The target is a DNA-binding transcriptional regulator of the MarR family from Actinomycetes. The site of interest is formed mostly by helices, with a few loop residues, and mixes charged side chains with aromatic and aliphatic ones.

Target sequence: MREGVNDAAGPGREGVERAKARPRSPFEDAVAAIIDQWRRERPDLDPSPIGVVGRLGRLTVLIDRGLAQNFARYDLTGWEFDVLAALRRSGDPFRLTVGRLQSTMMISSGTMTHRLDRLEKRGLVERAPDPADRRGVLVQLTHGGRELVDEVVGAHLDRERQLLAGLDGPGQDQLADLLRQLLVHLGDTPDAGQR

The binder is a helical minibinder of 88 residues, starting as: MEELKKELFDLMDDAVADASRQGYVLTQKQINSKKEGMEAAVEKYAAENPGIDLESFKKEAADFVDDLMKEFLKEVRARSYRRHGLLD

Computed backbone of the complex, before any changes:
Amino acid sequence: MREGVNDAAGPGREGVERAKARPRSPFEDAVAAIIDQWRRERPDLDPSPIGVVGRLGRLTVLIDRGLAQNFARYDLTGWEFDVLAALRRSGDPFRLTVGRLQSTMMISSGTMTHRLDRLEKRGLVERAPDPADRRGVLVQLTHGGRELVDEVVGAHLDRERQLLAGLDGPGQDQLADLLRQLLVHLGDTPDAGQR
Amino acid sequence: MEELKKELFDLMDDAVADASRQGYVLTQKQINSKKEGMEAAVEKYAAENPGIDLESFKKEAADFVDDLMKEFLKEVRARSYRRHGLLD
């Protein structure tokens, strides 16, 4: 539970809450209890927005934790995956300049060089001079790097499917659509002019 | 000093990996722990290299640790919004 112990307007937890609390249903989550508390303490207010906003926050934490453990199964860290994924998404031949990678990763040149050293030692990428720019360096996935990132992407999506399995296919589609509508309302749209 | 910087880069990369495993949600205590680990590596290096100019070394090492911690926090916060490379 984030922030403080309790609202100042709420009744004493132990005496009053036990006397007024309803038995927990196996279908209730933690947010349902919070909404019930607010309905008792402020029956003049509609706490229903908490049902969406509170659940989005809690789901984000739970989903992120569930996804984070997947990389370790492949002896791969998140930043390693981010580099490999950027190369993979660039299309055949899965190659970018160091400058493009650095810009995408938003890290210093020293950090980029060190990370590329580590990935190259693992045989996942290789570097070569840029034939079009004598000062440039190209980074490219090796065959092994390509195979690893493709496997991890597949496993990552499988893990996402597992985390969402409490909803059936139509339920997942409906949730995705509702979330899309909220994002558009809040201004999360593709950049104008498509950068 | 080059050997120490490589170790400090490794520690920062490991901290980013650890943050990733936790969904990029870190407490201040966890953040302080990462910095303390880097500071411990600096102290170990100084102890293993007697004869080093301690004042100059400590200033340069402290500045480098501060730079790495800033980069670590920037990366953690940026990724909390982006949720890994699949979306970017």
């Amino acid at each position: 539970m984030r922030e403080g112990v309790n609202d100042a307007a709420g009744p004493g937890r132990e005496g009053v809450e036990r006397a007024k609390a309803r038995p927990r249903s196996p279908f209730e989550d933690a947010v349902a209890a919070i909404i019930d508390q607010w309905r008792r303490e402020r029956p003049d207010l509609d706490p229903s927005p908490i049902g969406v906003v509170g659940r989005l926050g809690r789901l984000t934490v739970l989903i992120d934790r569930g996804l984070a453990q997947n990389f370790a199964r492949y002896d791969l860290t998140g930043w390693e995956f981010d580099v490999l994924a950027a190369l993979r998404r660039s299309g055949d031949p899965f190659r970018l300049t160091v400058g493009r990678l650095q810009s995408t990763m938003m890290i210093s040149s020293g950090t980029m060089t060190h990370r590329l050293d580590r990935l190259e030692k693992r045989g996942l990428v290789e570097r070569a001079p840029d034939p079009a720019d004598r000062r440039g360096v190209l980074v490219q996935l090796t065959h092994g790097g390509r195979e690893l990132v493709d496997e991890v992407v597949g496993a990552h999506l499988d893990r996402e499917r597992q985390l969402l399995a409490g909803l059936d296919g139509p339920g997942q589609d409906q949730l995705a659509d509702l979330l899309r509508q909220l994002l558009v309302h809040l201004g999360d749209t593709p950049d104008a002019g498509q950068r | 000093m080059e050997e120490l910087k490589k170790e400090l880069f490794d520690l920062m990369d490991d901290a980013v990996a650890d943050a990733s495993r936790q969904g990029y949600v870190l407490t201040q205590k966890q953040i302080n722990s990462k910095k303390e680990g880097m500071e411990a590596a600096v102290e170990k290096y100084a102890a293993e290299n007697p004869g080093i100019d301690l004042e100059s070394f400590k200033k340069e090492a402290a500045d480098f640790v501060d730079d790495l911690m800033k980069e670590f926090l920037k990366e953690v916060r940026a990724r909390s919004y982006r949720r890994h490379g699949l979306l970017d």

All structures and binding outcomes here come from computation, not from experiment. Each round alters the parent sequence, meaning the best design so far, and is judged against it. At the outset, the binder cannot be placed on the target with any confidence.

Introduced into the parent sequence, R83K produces a predicted loss in binding. The change keeps a positive charge in the binder's third helix but trades arginine's broad guanidinium group for a compact amine. Neither version docks reliably, so no contacts can explain the loss. R83 stays.

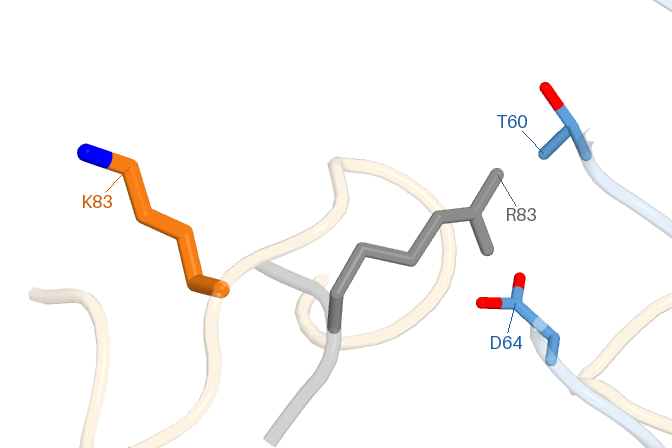
R83K near target T60 and D64, with the old side chain in gray, the new one in orange and target residues in blue. Each close-up shows one of several predicted models, with close polar atoms joined by dashes; some don't hold up in repeat predictions, and the text doesn't count them.

For this binder, F9S is predicted to hinder binding. A large aromatic ring in the first helix gives way to a small polar side chain. Again there is no dependable pose to interpret, and the change is dropped.

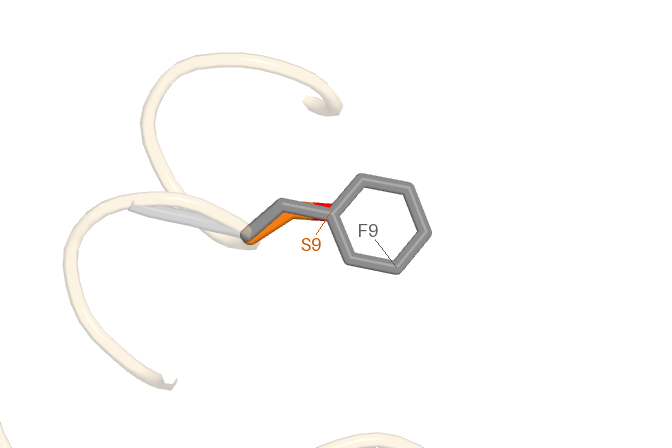
F9S, with the old binder laid onto the new pose and no target residue close enough to draw.

When introduced into this binder, F9Y improves modelled binding. The binder now takes up a definite position, with Y9 lying against target G110, T111 and H114. Phenylalanine offers a ring and serine a hydroxyl, but tyrosine offers both, which plausibly suits a patch that has room for packing and is partly polar. F9Y is carried forward.

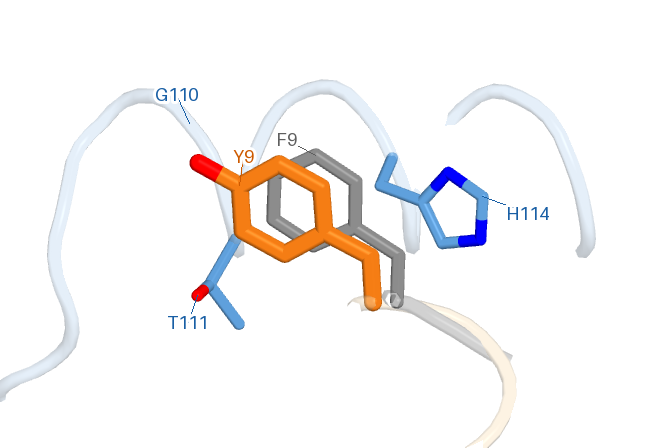
F9Y with target G110, T111 and H114.

The binder is next altered by S20E, and its predicted grip is thereby tightened. In the first helix, S20 only grazes target A68 and G78. The longer glutamate rests against A68 and hydrogen-bonds to the backbone of G78, so reach is a likely reason for the gain. Binder L86 also picks up contact with target L157. S20E joins the parent sequence.

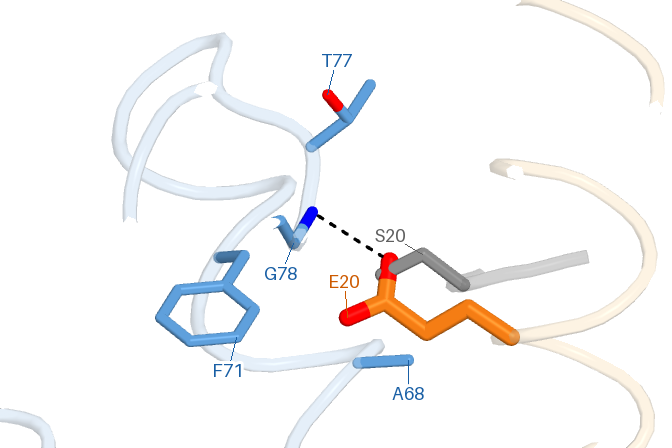
S20E with target A68, F71, T77 and G78.

G23R leaves the computed hold of the binder about as it was. In the loop after the first helix, G23 brushes target V61, D64 and R65. Arginine packs against D64, and binder V16 meets target W79. Meanwhile, binder E20 and Y24 lose their packing against target A68 and D64, respectively, and the backbone of binder Q22 loses its hydrogen bond to target R65. Gains and losses appear to cancel, and G23 stays.

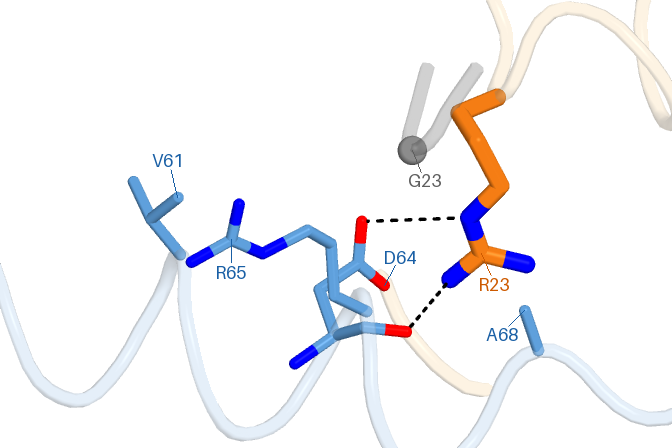
G23R with target V61, D64, R65 and A68.

Introduced into the parent sequence, K6Y produces a large loss in predicted binding. K6, early in the first helix, makes only glancing contact with target H114, yet with tyrosine there the binder no longer docks convincingly. So slight a contact does not explain so large an effect. The parent sequence is unchanged.

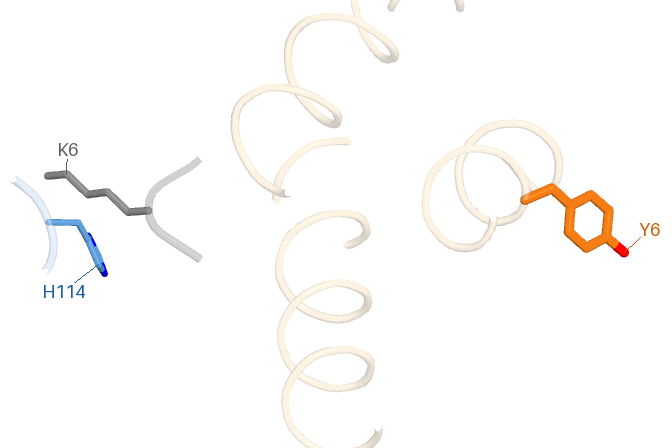
K6Y beside target H114, with the variant laid onto the earlier design's pose.

For this binder, K6Y+Y24T+L86V is predicted to help binding. Where K6 hardly reaches target H114, Y6 now packs against it and hydrogen-bonds to target K121. The two loop changes give up contact: T24 only skims target D64, against which Y24 rests in the parent sequence, and V86 keeps none of the packing of L86 with target H156 and L157.

Elsewhere, binder E20 settles against target G78, and the backbone of binder G85 loses a hydrogen bond to target D82. Binder R79 leaves target W79 but also escapes the nearby positive charge of target R115. All three changes are carried forward, and none can take the credit alone. Since K6Y by itself is so damaging, its effect evidently depends on the rest of the binder, perhaps because smaller loop residues permit a different seating.

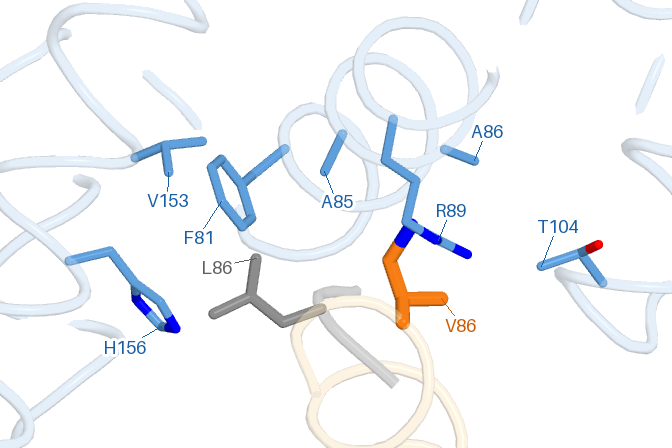
L86V with target F81, A85, A86, R89, T104, V153 and H156.

When introduced into this binder, D10P severely impairs modelled binding. D10, in the first helix, hydrogen-bonds to target H114 and forms a salt bridge with target R118. Proline merely rests against H114, while binder Y6 and E20 lose their packing with target H114 and G78, respectively. Proline lacks both the charge and the backbone NH that a helix normally uses, so the loss probably combines broken polar contacts with helix distortion. D10 stays.

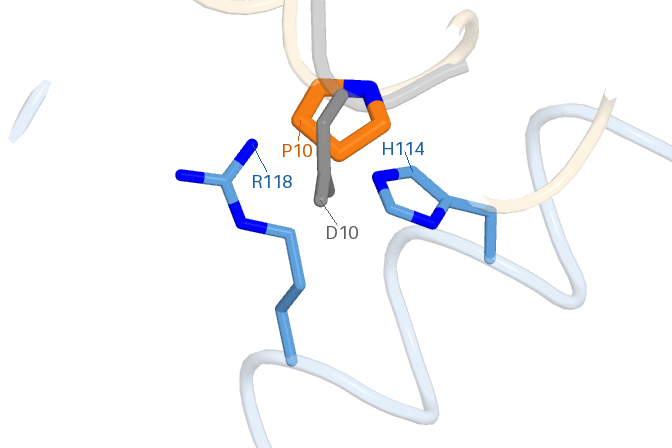
D10P with target H114 and R118.

The binder is altered by H84Y, and its computed grip is thereby tightened. In the loop after the third helix, H84 sits loosely near target I63, D64, L67 and E160. Tyrosine reaches farther and hydrogen-bonds to E160, whose carboxylate is a natural partner for a phenolic hydroxyl. Neighbouring contacts may contribute too: binder R79 gains a salt bridge with target D64, and binder R82 and R83 both close in on target D82. H84Y is kept.

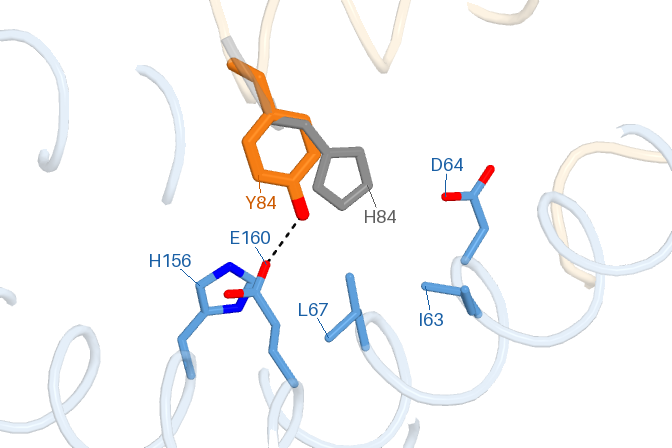
H84Y with target I63, D64, L67, H156 and E160.

R21Q+R79L leaves the predicted hold tighter than that of the parent sequence. Near the end of the first helix, R21 only brushes target R65 and A68, whereas Q21 packs against A68 and hydrogen-bonds to its backbone. In the third helix, L79 replaces the salt bridge to target D64 with simple packing. Binder R82 gains contact with target W79 and a hydrogen bond to the backbone of target G78, though it also nears the like charge of target R115. Binder E20 loses its own bond to that backbone.

A design can therefore improve while losing a salt bridge. Both changes are carried forward, and this round cannot separate their contributions.

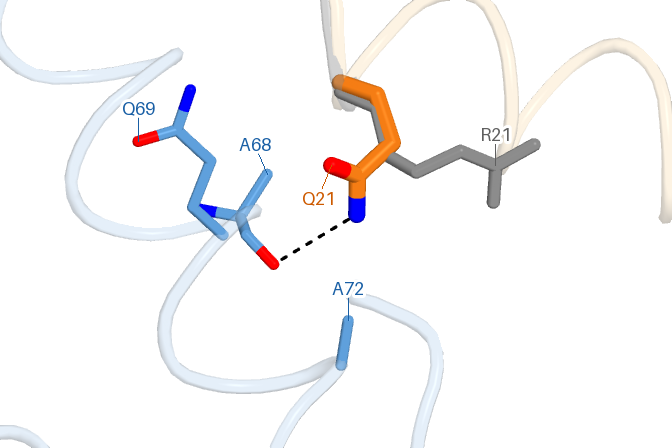
R21Q with target A68, Q69 and A72.

Introduced into the parent sequence, Q21P produces essentially no net change in predicted binding. Proline keeps the packing against target A68 but loses the hydrogen bond, suggesting that this bond adds little. Unlike position 10, position 21 lies in the last turn of the binder's first helix, where a proline may disturb less. Q21 stays.

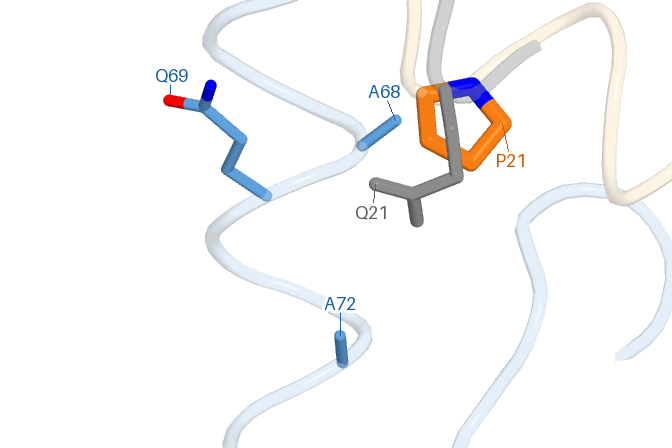
Q21P with target A68, Q69 and A72.

For this binder, D13E+R83Y is predicted to hinder binding greatly. In the first helix, D13 forms salt bridges with target R115 and R118, packs against target W79 and R115, and hydrogen-bonds through its backbone to W79. In the third helix, R83 lies against target F71, F81 and D82 and forms a salt bridge with D82. The variant has no trustworthy pose. Glutamate may carry its charge too far out, and tyrosine cannot form a salt bridge, but either change or both could be responsible. Neither is kept.

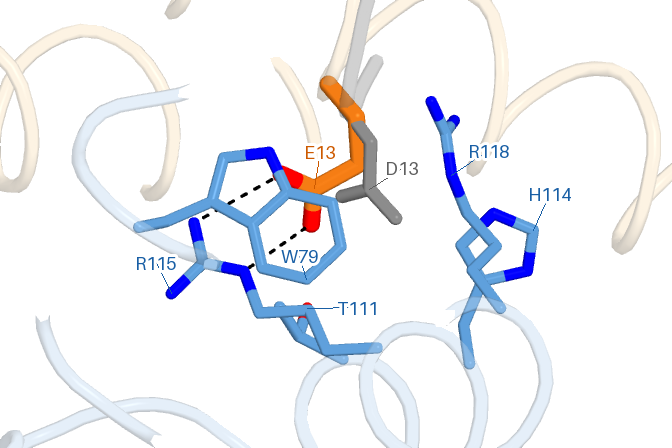
D13E with target W79, T111, H114, R115 and R118.

When introduced into this binder, R83H sharply impairs computed binding. Histidine still meets target F71 but loses target F81 and D82, including the salt bridge. The backbone bond from binder D13 to target W79 disappears, as do the packing of binder L79 against target D64 and the bond from binder R82 to target G78. New contacts from binder E20 to target G78 and W79 do not compensate.

Arginine probably fits because it can lie along aromatic rings while reaching an acid. The earlier loss with lysine, although in a binder without a settled pose, hints that charge alone is not enough. R83 stays.

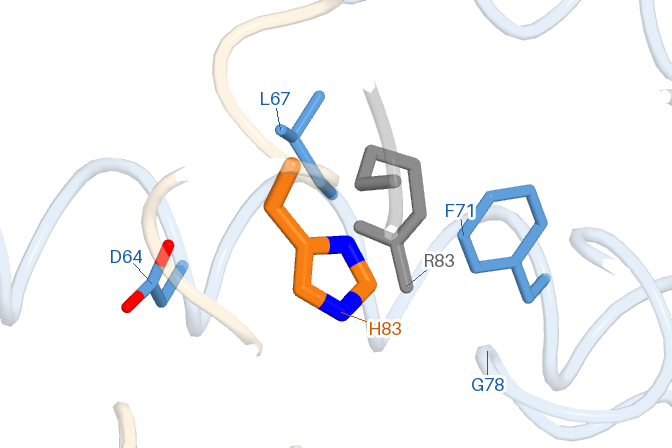
R83H with target D64, L67, F71 and G78, the old binder laid onto the new pose.

The binder is altered by Q21S, and its predicted grip is kept about as it was. Serine only grazes target R65 and A68, giving up both the packing and the hydrogen bond that glutamine makes with A68. Together with the proline result, this suggests that binder position 21 touches the target without contributing much. Q21 is retained.

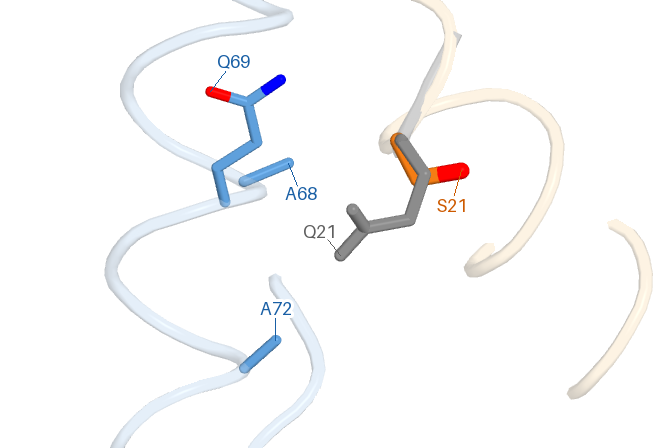
Q21S with target A68, Q69 and A72.

Q22D leaves the modelled hold much as it is in the parent sequence. At the end of the first helix, both residues hydrogen-bond to target R65 through their backbone, which probably explains why the side chain matters little. The new negative charge forms no salt bridge with that arginine, and Q22 stays.

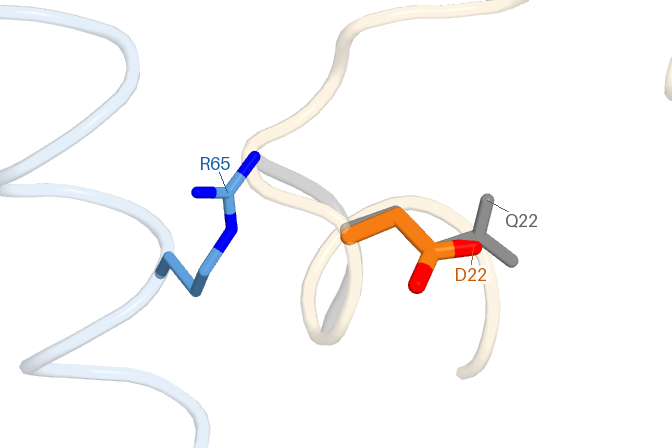
Q22D with target R65.

Introduced into the parent sequence, R82Q produces a large predicted loss in binding. From the third helix, R82 packs against target W79, D82 and M105, forms a salt bridge with D82 and hydrogen-bonds to the backbone of target G78. Glutamine keeps only the M105 contact and adds a bond to the backbone of target M106. Binder E20 regains its bond to G78, while binder L79 leaves target D64. Arginine's contacts seem to outweigh any repulsion from target R115, and R82 stays.

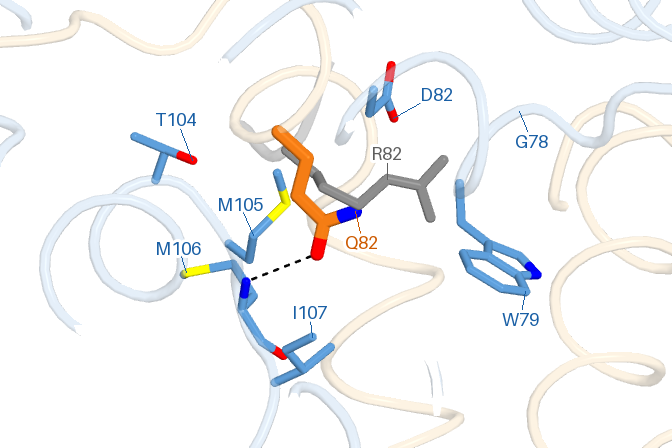
R82Q with target G78, W79, D82, T104, M105, M106 and I107.

The best design overall carries K6Y+F9Y+S20E+R21Q+Y24T+R79L+H84Y+L86V. It is predicted to bind far better than the start, with a confidently modelled interface.

Final sequence: MEELKYELYDLMDDAVADAEQQGTVLTQKQINSKKEGMEAAVEKYAAENPGIDLESFKKEAADFVDDLMKEFLKEVRALSYRRYGVLD

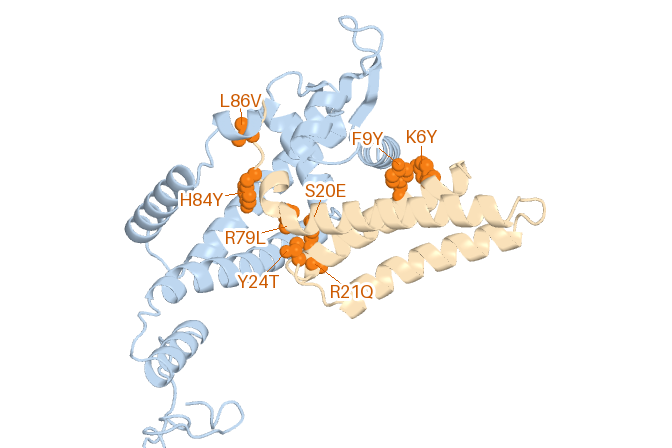
The whole final complex, with the target in pale blue, the binder in pale orange and the side chains that differ from the start as orange spheres.

The predictions favor a binder that meets two oppositely charged patches on this target. On the binder's first helix, they favor aspartates at 10 and 13, facing the basic patch of target R115 and R118, and tyrosine at 9 against target G110, T111 and H114. On the third helix, they favor arginines at 82 and 83, which pair with target D82 while lying against target W79, F71 and F81. Tyrosine at binder position 84 adds a bond to target E160. Binder D14, E71 and E75 also make modelled polar contacts, but no round tests them.

Tyrosine at binder position 6 is favored only alongside T24 and V86, and L79 is tested only together with Q21. Glutamate at 20 helps when introduced, although its contacts do not persist, and positions 21 to 23 tolerate the alternatives tried against them. The predictions argue against serine at 9, proline at 10, K6Y on its own, and replacing either arginine at 82 or 83.